# Designing a Nanobody Against the Biofilm Growth-Associated Repressor

Target, the biofilm growth-associated repressor from Pseudomonadota: MNNALIDQQKMRDAASTAAGVLRTLANEDRLLLLCHLSQGEASVGQMESALGIGQPTLSQQLGVMRRQQLVATRREGKQIFYRIDDPNVLILLSTLYQLYCPKDQTGGVNHDH

Starting nanobody, numbered sequentially: QVQLQESGGGLVQAGGSLRLSCAASGSSISDNLVGWYRQAPGKQRELVAHSYRETIFMYADSVKGRFTISRDNAKNTVYLQMNSLKPEDTAVYYCNALERVSSRKWDEYWGQGTQVTVSS

This is the structural model for those sequences.
């Protein structure tokens, strides 16, 4: 077996996985939902109220992210709570937030030790 | 395995400050997603702040502008500077680390917690 071909296949597999995550993130509503969920789990009603995303769009977007295993659910009584289930997603969201969301303060204060 | 120990909690007046420390042992946290969570009585544990590789961080909306997460990789320690404390910040504060085991698997570690009580 040629080691260069195995390494190429490993890189292609990694790229395929990363591209899938990026395609799932490439949507304004899904990004807003994930940013909200980065603060903690939330019910469908809480997300609808916080973000103003109505049905059926909200359920459709949550379904996309759940099928891609970026979020997971739990049931509490009649409510279903969503949470981010992939730490890679938390890192990506933190990065995107830092790059694109304006700050009143210097973003570099926390970088120096 | 990573073991985490929080310290620096205590009783403080509203408007005051505290600095929490989380000392890690067992392995380096330099490539870990590390963070602080808190749990008030009768409430679910919630994010306070997290950090990845010293340059990537996020804060809960309720603490933004008042709390600062930082780390010292040489000391294998994570800090939470808490300023302008409010009674609603009263909770047990937990240190958390997520260590990548493989491309798709992370191990999760928690500290024992440190109590922060903010009196009015």
């Amino acid at each position: 077996m040629n080691n260069a071909l195995i390494d190429q296949q490993k890189m292609r597999d990694a790229a395929s996985t990363a591209a899938g995550v990026l395609r799932t993130l490439a949507n304004e509503d899904r990004l807003l939902l994930l940013c909200h969920l980065s603060q903690g789990e939330a019910s469908v009603g809480q997300m609808e109220s916080a973000l103003g995303i109505g049905q059926p769009t909200l359920s459709q977007q949550l379904g996309v992210m759940r099928r891609q295993q970026l979020v997971a659910t739990r049931r509490e009584g009649k409510q279903i709570f969503y949470r981010i289930d992939d730490p890679n997603v938390l890192i990506l969201l933190s990065t995107l937030y830092q790059l694109y969301c304006p700050k009143d303060q210097t973003g570099g204060v926390n970088h120096d030790h | 395995q990573v073991q985490l120990q929080e310290s620096g909690g205590g009783l403080v007046q509203a408007g005051g400050s505290l600095r929490l420390s989380c000392a890690a042992s067992g392995s380096s946290i330099s490539d870990n997603l590390v963070g602080w969570y808190r749990q008030a009585p009768g409430k679910q544990r919630e994010l306070v702040a997290h950090s990845y590789r010293e340059t990537i961080f996020m804060y809960a909306d309720s603490v933004k502008g008042r709390f600062t997460i930082s780390r010292d990789n040489a000391k294998n320690t994570v800090y939470l500077q808490m300023n302008s404390l409010k009674p609603e910040d009263t909770a047990v504060y937990y240190c958390n680390a997520l260590e990548r085991v493989s491309s798709r698997k992370w191990d999760e570690y928690w500290g024992q917690g440190t109590q922060v009580t903010v009196s009015s």

All structures and binding changes here are computed, and none has been checked by measurement.

## CDR2 and CDR3

The first design puts tyrosine in place of both Met58, which rests on target Leu93 and Ser94, and Trp106, which covers target Pro87, Asn88 and Ile91. Introduced into the binder, these mutations compromise predicted affinity. No reliable binding mode emerges, and either could be responsible.

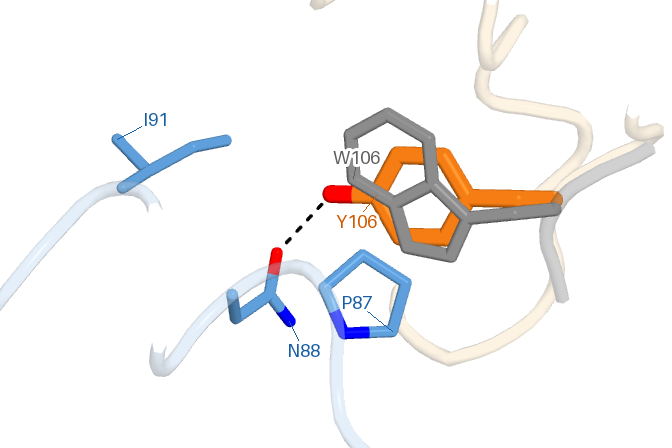
Tyrosine in place of Trp106 by target Pro87, Asn88 and Ile91, with the old side chain gray, the new orange and target residues blue. Each close-up shows one of several predicted models, with close polar atoms joined by dashes; a bond that most other predictions lack is treated as absent in the text.

The next design has glutamine in place of Glu54, glutamate in place of Leu98 and tyrosine in place of Ser103. Leu98 lies against target Pro87, while Glu54 and Ser103 only graze target His113 and Asn88, respectively. For binding, the combination is predicted to be neutral. Tyr103 reaches target Thr17 and makes a backbone hydrogen bond to Asn88, and Glu98 still meets Pro87, yet the starting nanobody remains the current lead.

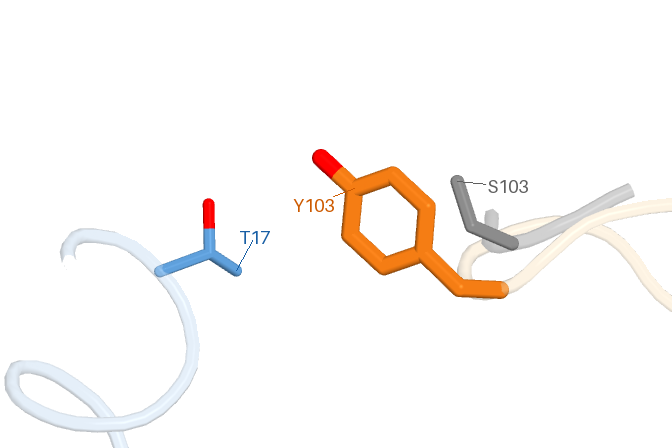
Tyrosine in place of Ser103, beside target Thr17.

Now tyrosine goes in place of both Ile56, which touches target Ser94, and Leu98, on target Pro87. Assuming the binder acquires both, the complex is expected to be less stable. Tyr56 settles on target Thr95, and hydrogen bonds vanish from binder His50 to target Ser94 and from binder Thr55 to target Gln98. The larger ring may displace CDR2.

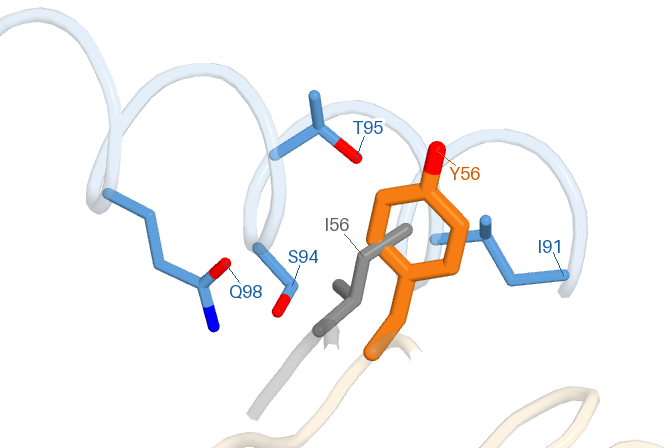
Tyrosine in place of Ile56, near target Ile91, Ser94, Thr95 and Gln98.

Tyrosine in place of Ile56 is next paired with phenylalanine in place of Tyr52, which leans on target Ile91. The predicted effect is a large impairment, with no dependable docking arrangement. Both designs containing Tyr56 lose ground, although the missing hydroxyl at 52 may also matter.

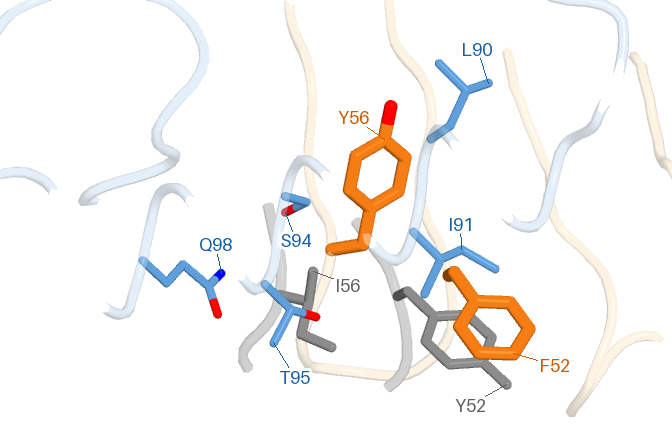
Tyrosine in place of Ile56 and phenylalanine in place of Tyr52, near target Leu90, Ile91, Ser94 and Thr95.

Another design has threonine in place of Phe57, whose backbone bonds to target Gln98, and tyrosine in place of Leu98, on target Pro87. On this prediction, binding would be stronger, and the design becomes the current lead. Both contacts persist, while binder Leu33 gains target Pro87 and binder Arg104 gains target Thr17. Aromatic rings stack well on proline, which may favor Tyr98, and a backbone bond needs no phenyl ring at 57.

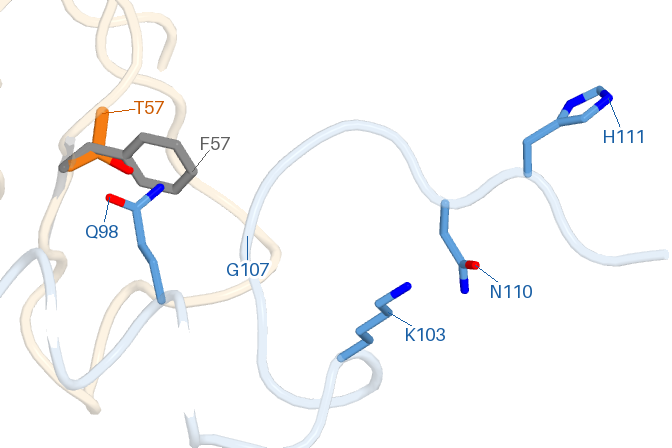
Threonine in place of Phe57, with target Gln98, Lys103 and His111.

Leucine then goes in place of both Met58, now against target Ser38 and Ser94, and Tyr98, on target Pro87. Relative to the current lead, this weakens the modelled association. Leu58 only skims the surface, and binder Leu33 loses Pro87. Branched leucine may lack methionine's reach, though the reversal at 98 could contribute.

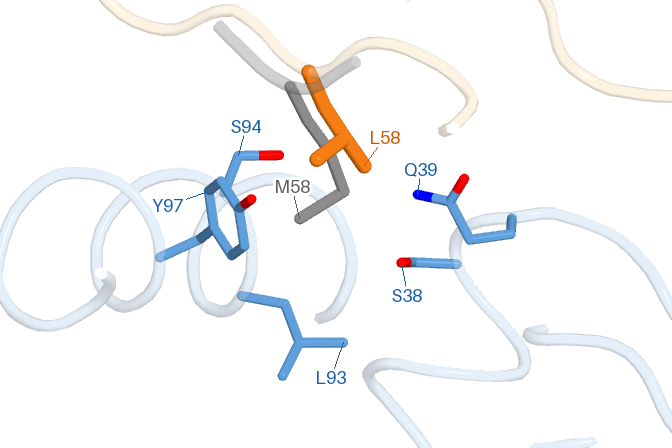
Leucine in place of Met58, among target Ser38, Gln39, Leu93, Ser94 and Tyr97.

## The surface from target Thr17 to Ile91

The following design has serine in place of Tyr59, which brushes target Gln39, and tyrosine in place of Ser103, whose backbone bonds to target Asn88. With these mutations, predicted affinity is about conserved, and the current lead stands. Tyr103 again reaches target Thr17, but binder Thr57 loses its bond to target Gln98 and Met58 leaves target Ser38. Gains and losses may cancel.

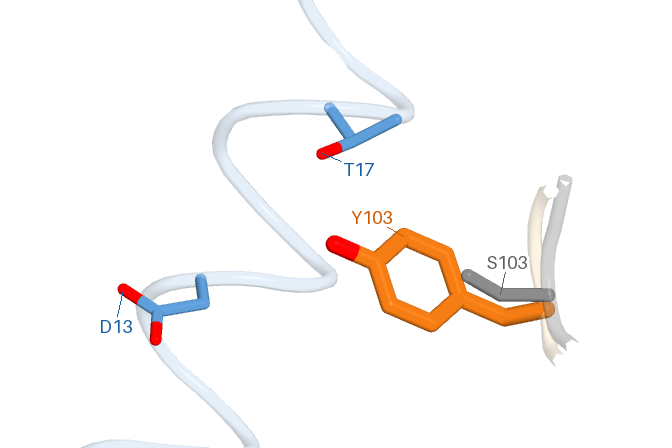
Tyrosine in place of Ser103, beside target Asp13 and Thr17.

Next come lysine in place of Thr57, leucine in place of Ser103 and phenylalanine in place of Trp106. The first two old residues make backbone bonds to target Gln98 and Asn88, respectively; Trp106 covers target Pro87, Asn88 and Ile91 and hydrogen bonds to Asn88. For binding, the trio is predicted to be beneficial, and it becomes the current lead. Both backbone bonds survive, Leu103 meets target Thr17, and binder Arg104 reaches target Val21. This added nonpolar packing may outweigh Phe106's loss of Ile91 and the hydrogen bond.

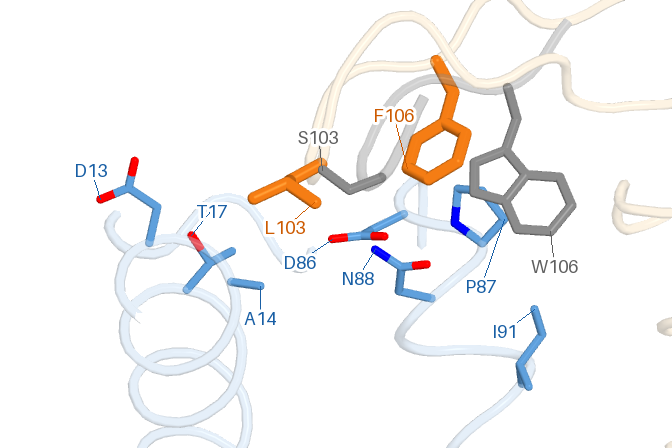
Phenylalanine in place of Trp106 and leucine in place of Ser103, near target Thr17, Pro87, Asn88 and Ile91.

Consider glutamate in place of Leu33, which sits on target Pro87, Leu90 and Ile91, with lysine in place of Phe106, on target Pro87 and Asn88. If the binder acquires both, the modelled complex is far less stable and has no convincing orientation. Burying charges against this largely nonpolar patch probably costs too much lost hydration.

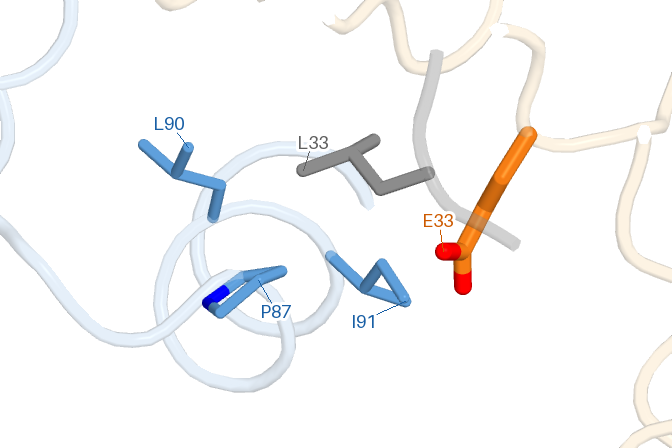
Glutamate in place of Leu33, facing target Pro87, Leu90 and Ile91.

Another pair is glycine in place of Ser102, which has no lasting target contact, and tryptophan in place of Phe106, on target Pro87 and Asn88. The computed effect is a probable improvement, and this design becomes the current lead. Trp106 recovers target Ile91, plausibly because its larger ring spans more of the patch. Gly102 stays clear of the target, so any contribution may come through loop shape.

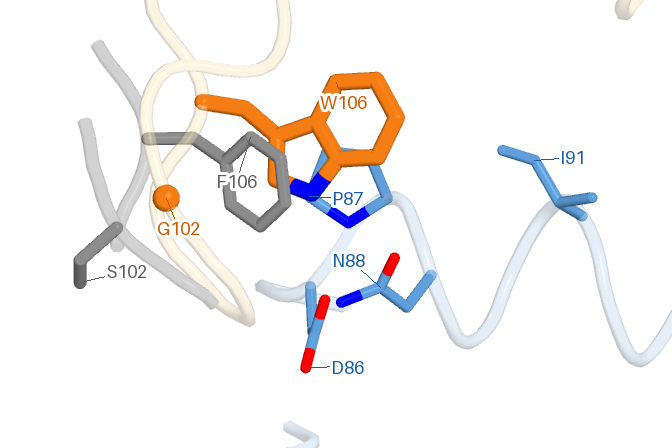
Tryptophan in place of Phe106 and glycine in place of Ser102, near target Asp86, Pro87, Asn88 and Ile91.

The next design has threonine in place of Tyr52, tryptophan in place of Tyr98 and phenylalanine in place of Arg104. The tyrosines touch target Ile91 and Pro87, respectively. Arg104 lies along target Thr17 and Val21, bonds to the backbone of target Gln68 and Gln69, and forms a salt bridge with target Asp86. On this prediction, binding would be much weaker. No trustworthy complex forms. Phenylalanine cannot reproduce arginine's polar network, but all three mutations are suspects.

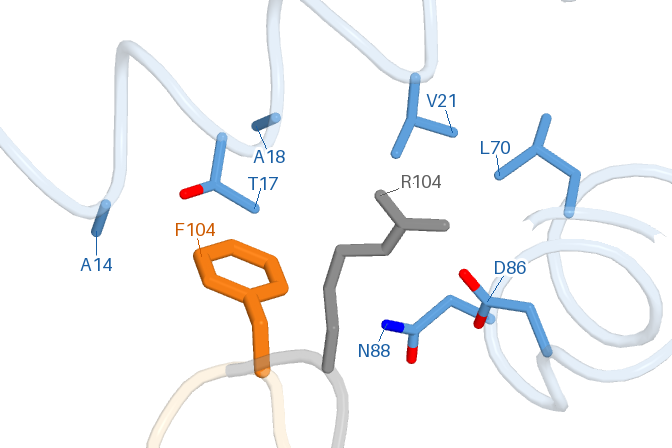
Phenylalanine in place of Arg104, among target Thr17, Val21, Leu70 and Asp86.

Valine in place of Leu33, on target Pro87, Leu90 and Ile91, now accompanies aspartate in place of Tyr59, whose backbone bonds to target Gln39. Relative to the current lead, the pair greatly weakens the computed association. Val33 retains only Ile91, and Asp59 hardly reaches Gln39. Position 33 appears to need length as well as hydrophobicity.

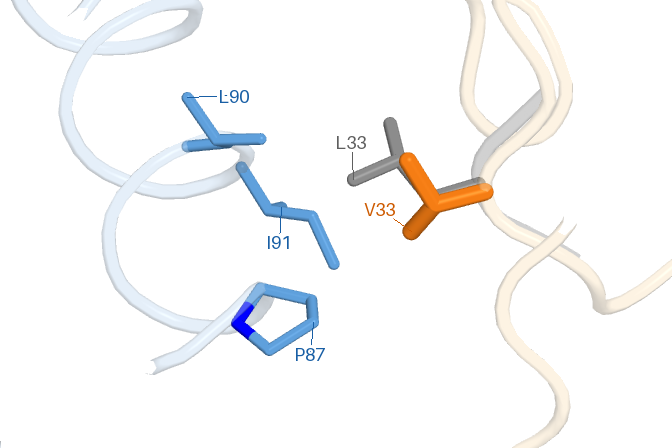
Valine in place of Leu33, facing target Pro87, Leu90 and Ile91.

Valine in place of Leu33 is also combined with asparagine in place of Trp106; both old residues touch target Pro87 and Ile91. Together, the mutations severely compromise predicted affinity and leave the binding mode uncertain. Shrinking both side chains probably uncovers the nonpolar patch.

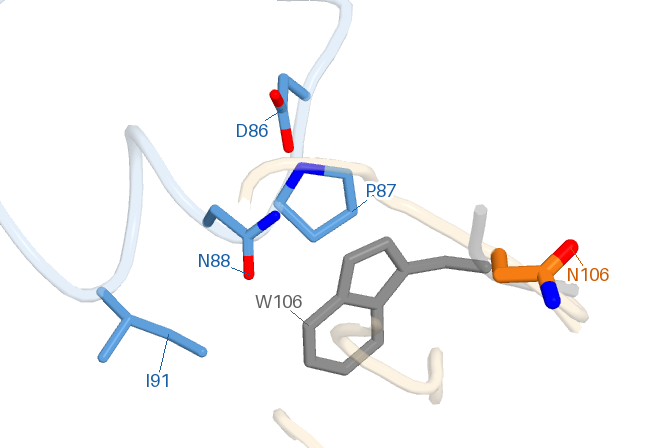
Asparagine in place of Trp106, laid onto the current lead's pose near target Pro87, Asn88 and Ile91.

## Around target Asn88 and Ser94

Binder His50 rests on target Leu90 and hydrogen bonds to target Ser94, while binder Arg100 bonds to target Asn88. For binding, asparagine in place of His50 with proline in place of Arg100 is predicted to be strongly detrimental. Asn50 makes only glancing contact, Pro100 makes no steady contact, and binder Leu103 loses its bond to Asn88. Asparagine may be too short, and proline may distort CDR3.

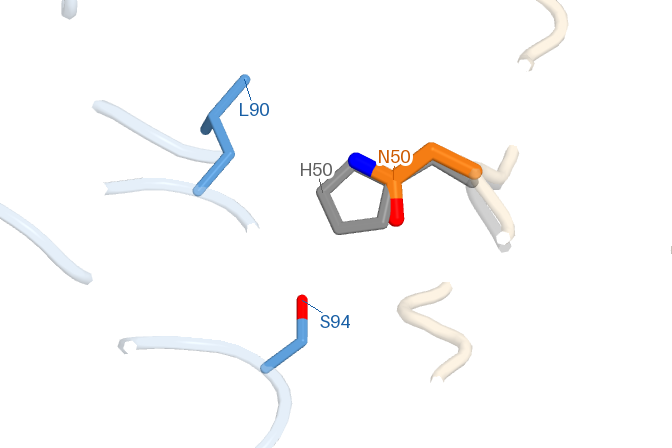
Asparagine in place of His50, beside target Leu90 and Ser94.

Next is leucine in place of Thr55, whose backbone bonds to target Gln98, with glutamine in place of Met58, on target Ser38, Leu93 and Ser94. With both, the complex is expected to be much less stable. Leu55 keeps the backbone bond, and Gln58 hydrogen bonds to both serines but gives up methionine's packing. The new bonds probably fail to repay that loss.

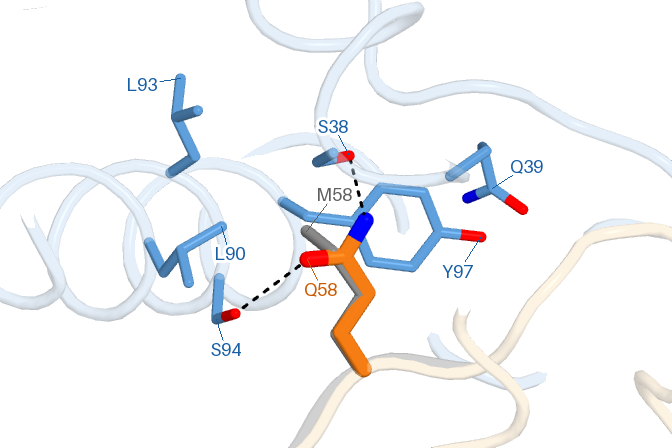
Glutamine in place of Met58, among target Ser38, Leu90, Leu93 and Ser94.

Leucine in place of both Met58 and Tyr98 returns, joined by alanine in place of Leu103. The first two touch target Ser38, Leu93 and Ser94, and Pro87, respectively, while Leu103 covers target Ala14 and Thr17. The computed effect is a large impairment. Leu98 keeps Pro87, but Leu58 sits loosely and Ala103 retains only the backbone bond to target Asn88. Binder Leu47 also leaves target Gln39, suggesting that packing loosens at several sites.

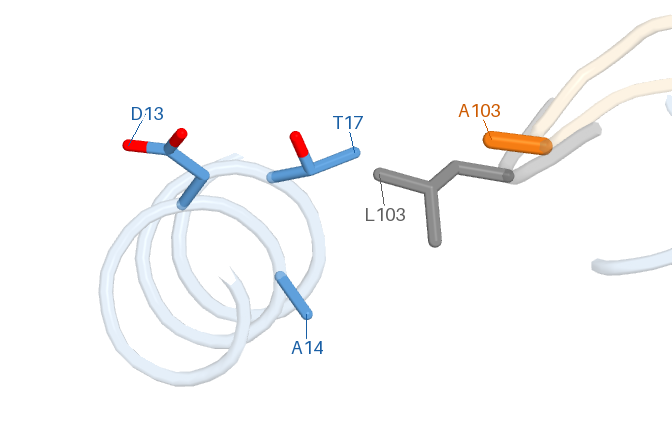
Alanine in place of Leu103, beside target Asp13, Ala14 and Thr17.

Another design has tyrosine in place of Arg104, the partner of target Asp86, and leucine in place of Trp106, on target Pro87, Asn88 and Ile91. On this prediction, binding would be far weaker, with no credible docked structure. Removing a salt bridge and a broad ring together may leave CDR3 poorly anchored.

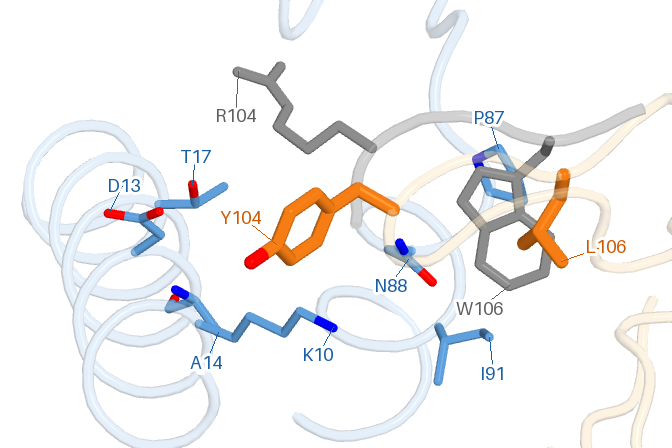
Tyrosine in place of Arg104 and leucine in place of Trp106, near target Thr17, Pro87, Asn88 and Ile91.

Consider lysine in place of His50, threonine in place of Ile56 and phenylalanine in place of Trp106. His50 meets target Leu90 and Ser94, Ile56 meets Ile91 and Ser94, and Trp106 meets Pro87, Asn88 and Ile91. Relative to the current lead, these mutations weaken the predicted association. Lys50 drops the Ser94 hydrogen bond, Thr56 scarcely makes contact, and Phe106 and binder Leu33 both lose Ile91. Thinner coverage of Ile91 may explain part of the decline.

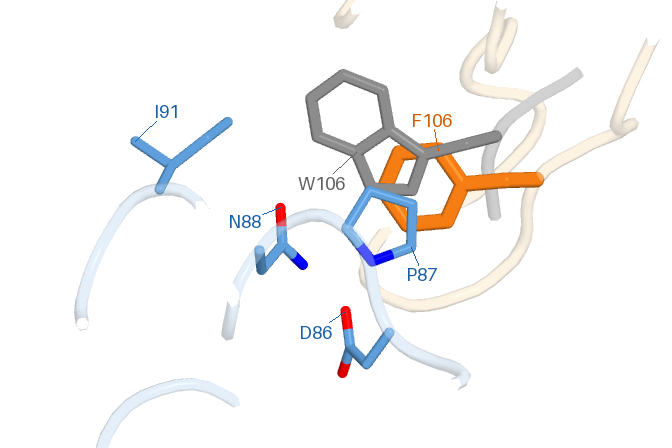
Phenylalanine in place of Trp106, near target Asp86, Pro87, Asn88 and Ile91.

## The assembled interface

The best design carries Lys57, Tyr98, Gly102 and Leu103. It is predicted to bind far better than the starting nanobody, with moderate confidence in the modelled interface.

Final sequence: QVQLQESGGGLVQAGGSLRLSCAASGSSISDNLVGWYRQAPGKQRELVAHSYRETIKMYADSVKGRFTISRDNAKNTVYLQMNSLKPEDTAVYYCNAYERVGLRKWDEYWGQGTQVTVSS

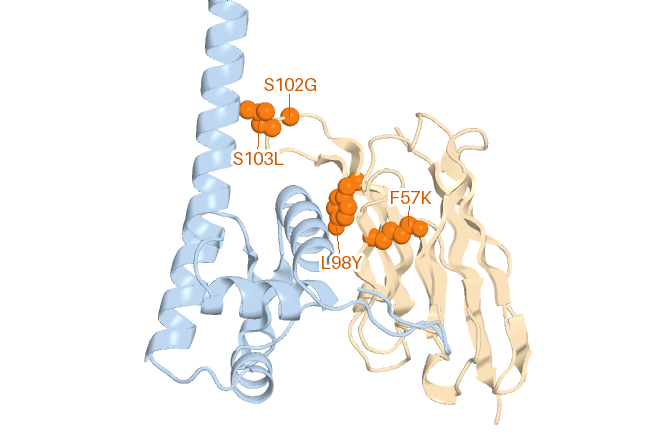
The final complex, with the target pale blue, the binder pale orange and side chains that differ from the start as orange spheres.

Because every design combines mutations, preferences at single positions remain inferences. The predictions favor broad nonpolar coverage of target Pro87, Leu90 and Ile91, supplied by binder Leu33, Tyr52, Ile56, Tyr98 and Trp106. Phenylalanine is tolerable at 106, but tryptophan covers more. Beside this patch, they favor His50 for its bond to target Ser94 and flexible, nonpolar Met58 against target Leu93.

In CDR3, they favor Arg100 bonded to target Asn88, leucine at 103 against target Ala14 and Thr17, and Arg104 paired with target Asp86. Binder position 57, which contacts the target through its backbone, accepts varied side chains. The models argue against charged or smaller residues at 33, nonaromatic residues at 106, tyrosine at 56, aromatics at 104, and trading methionine's packing at 58 for hydrogen bonds.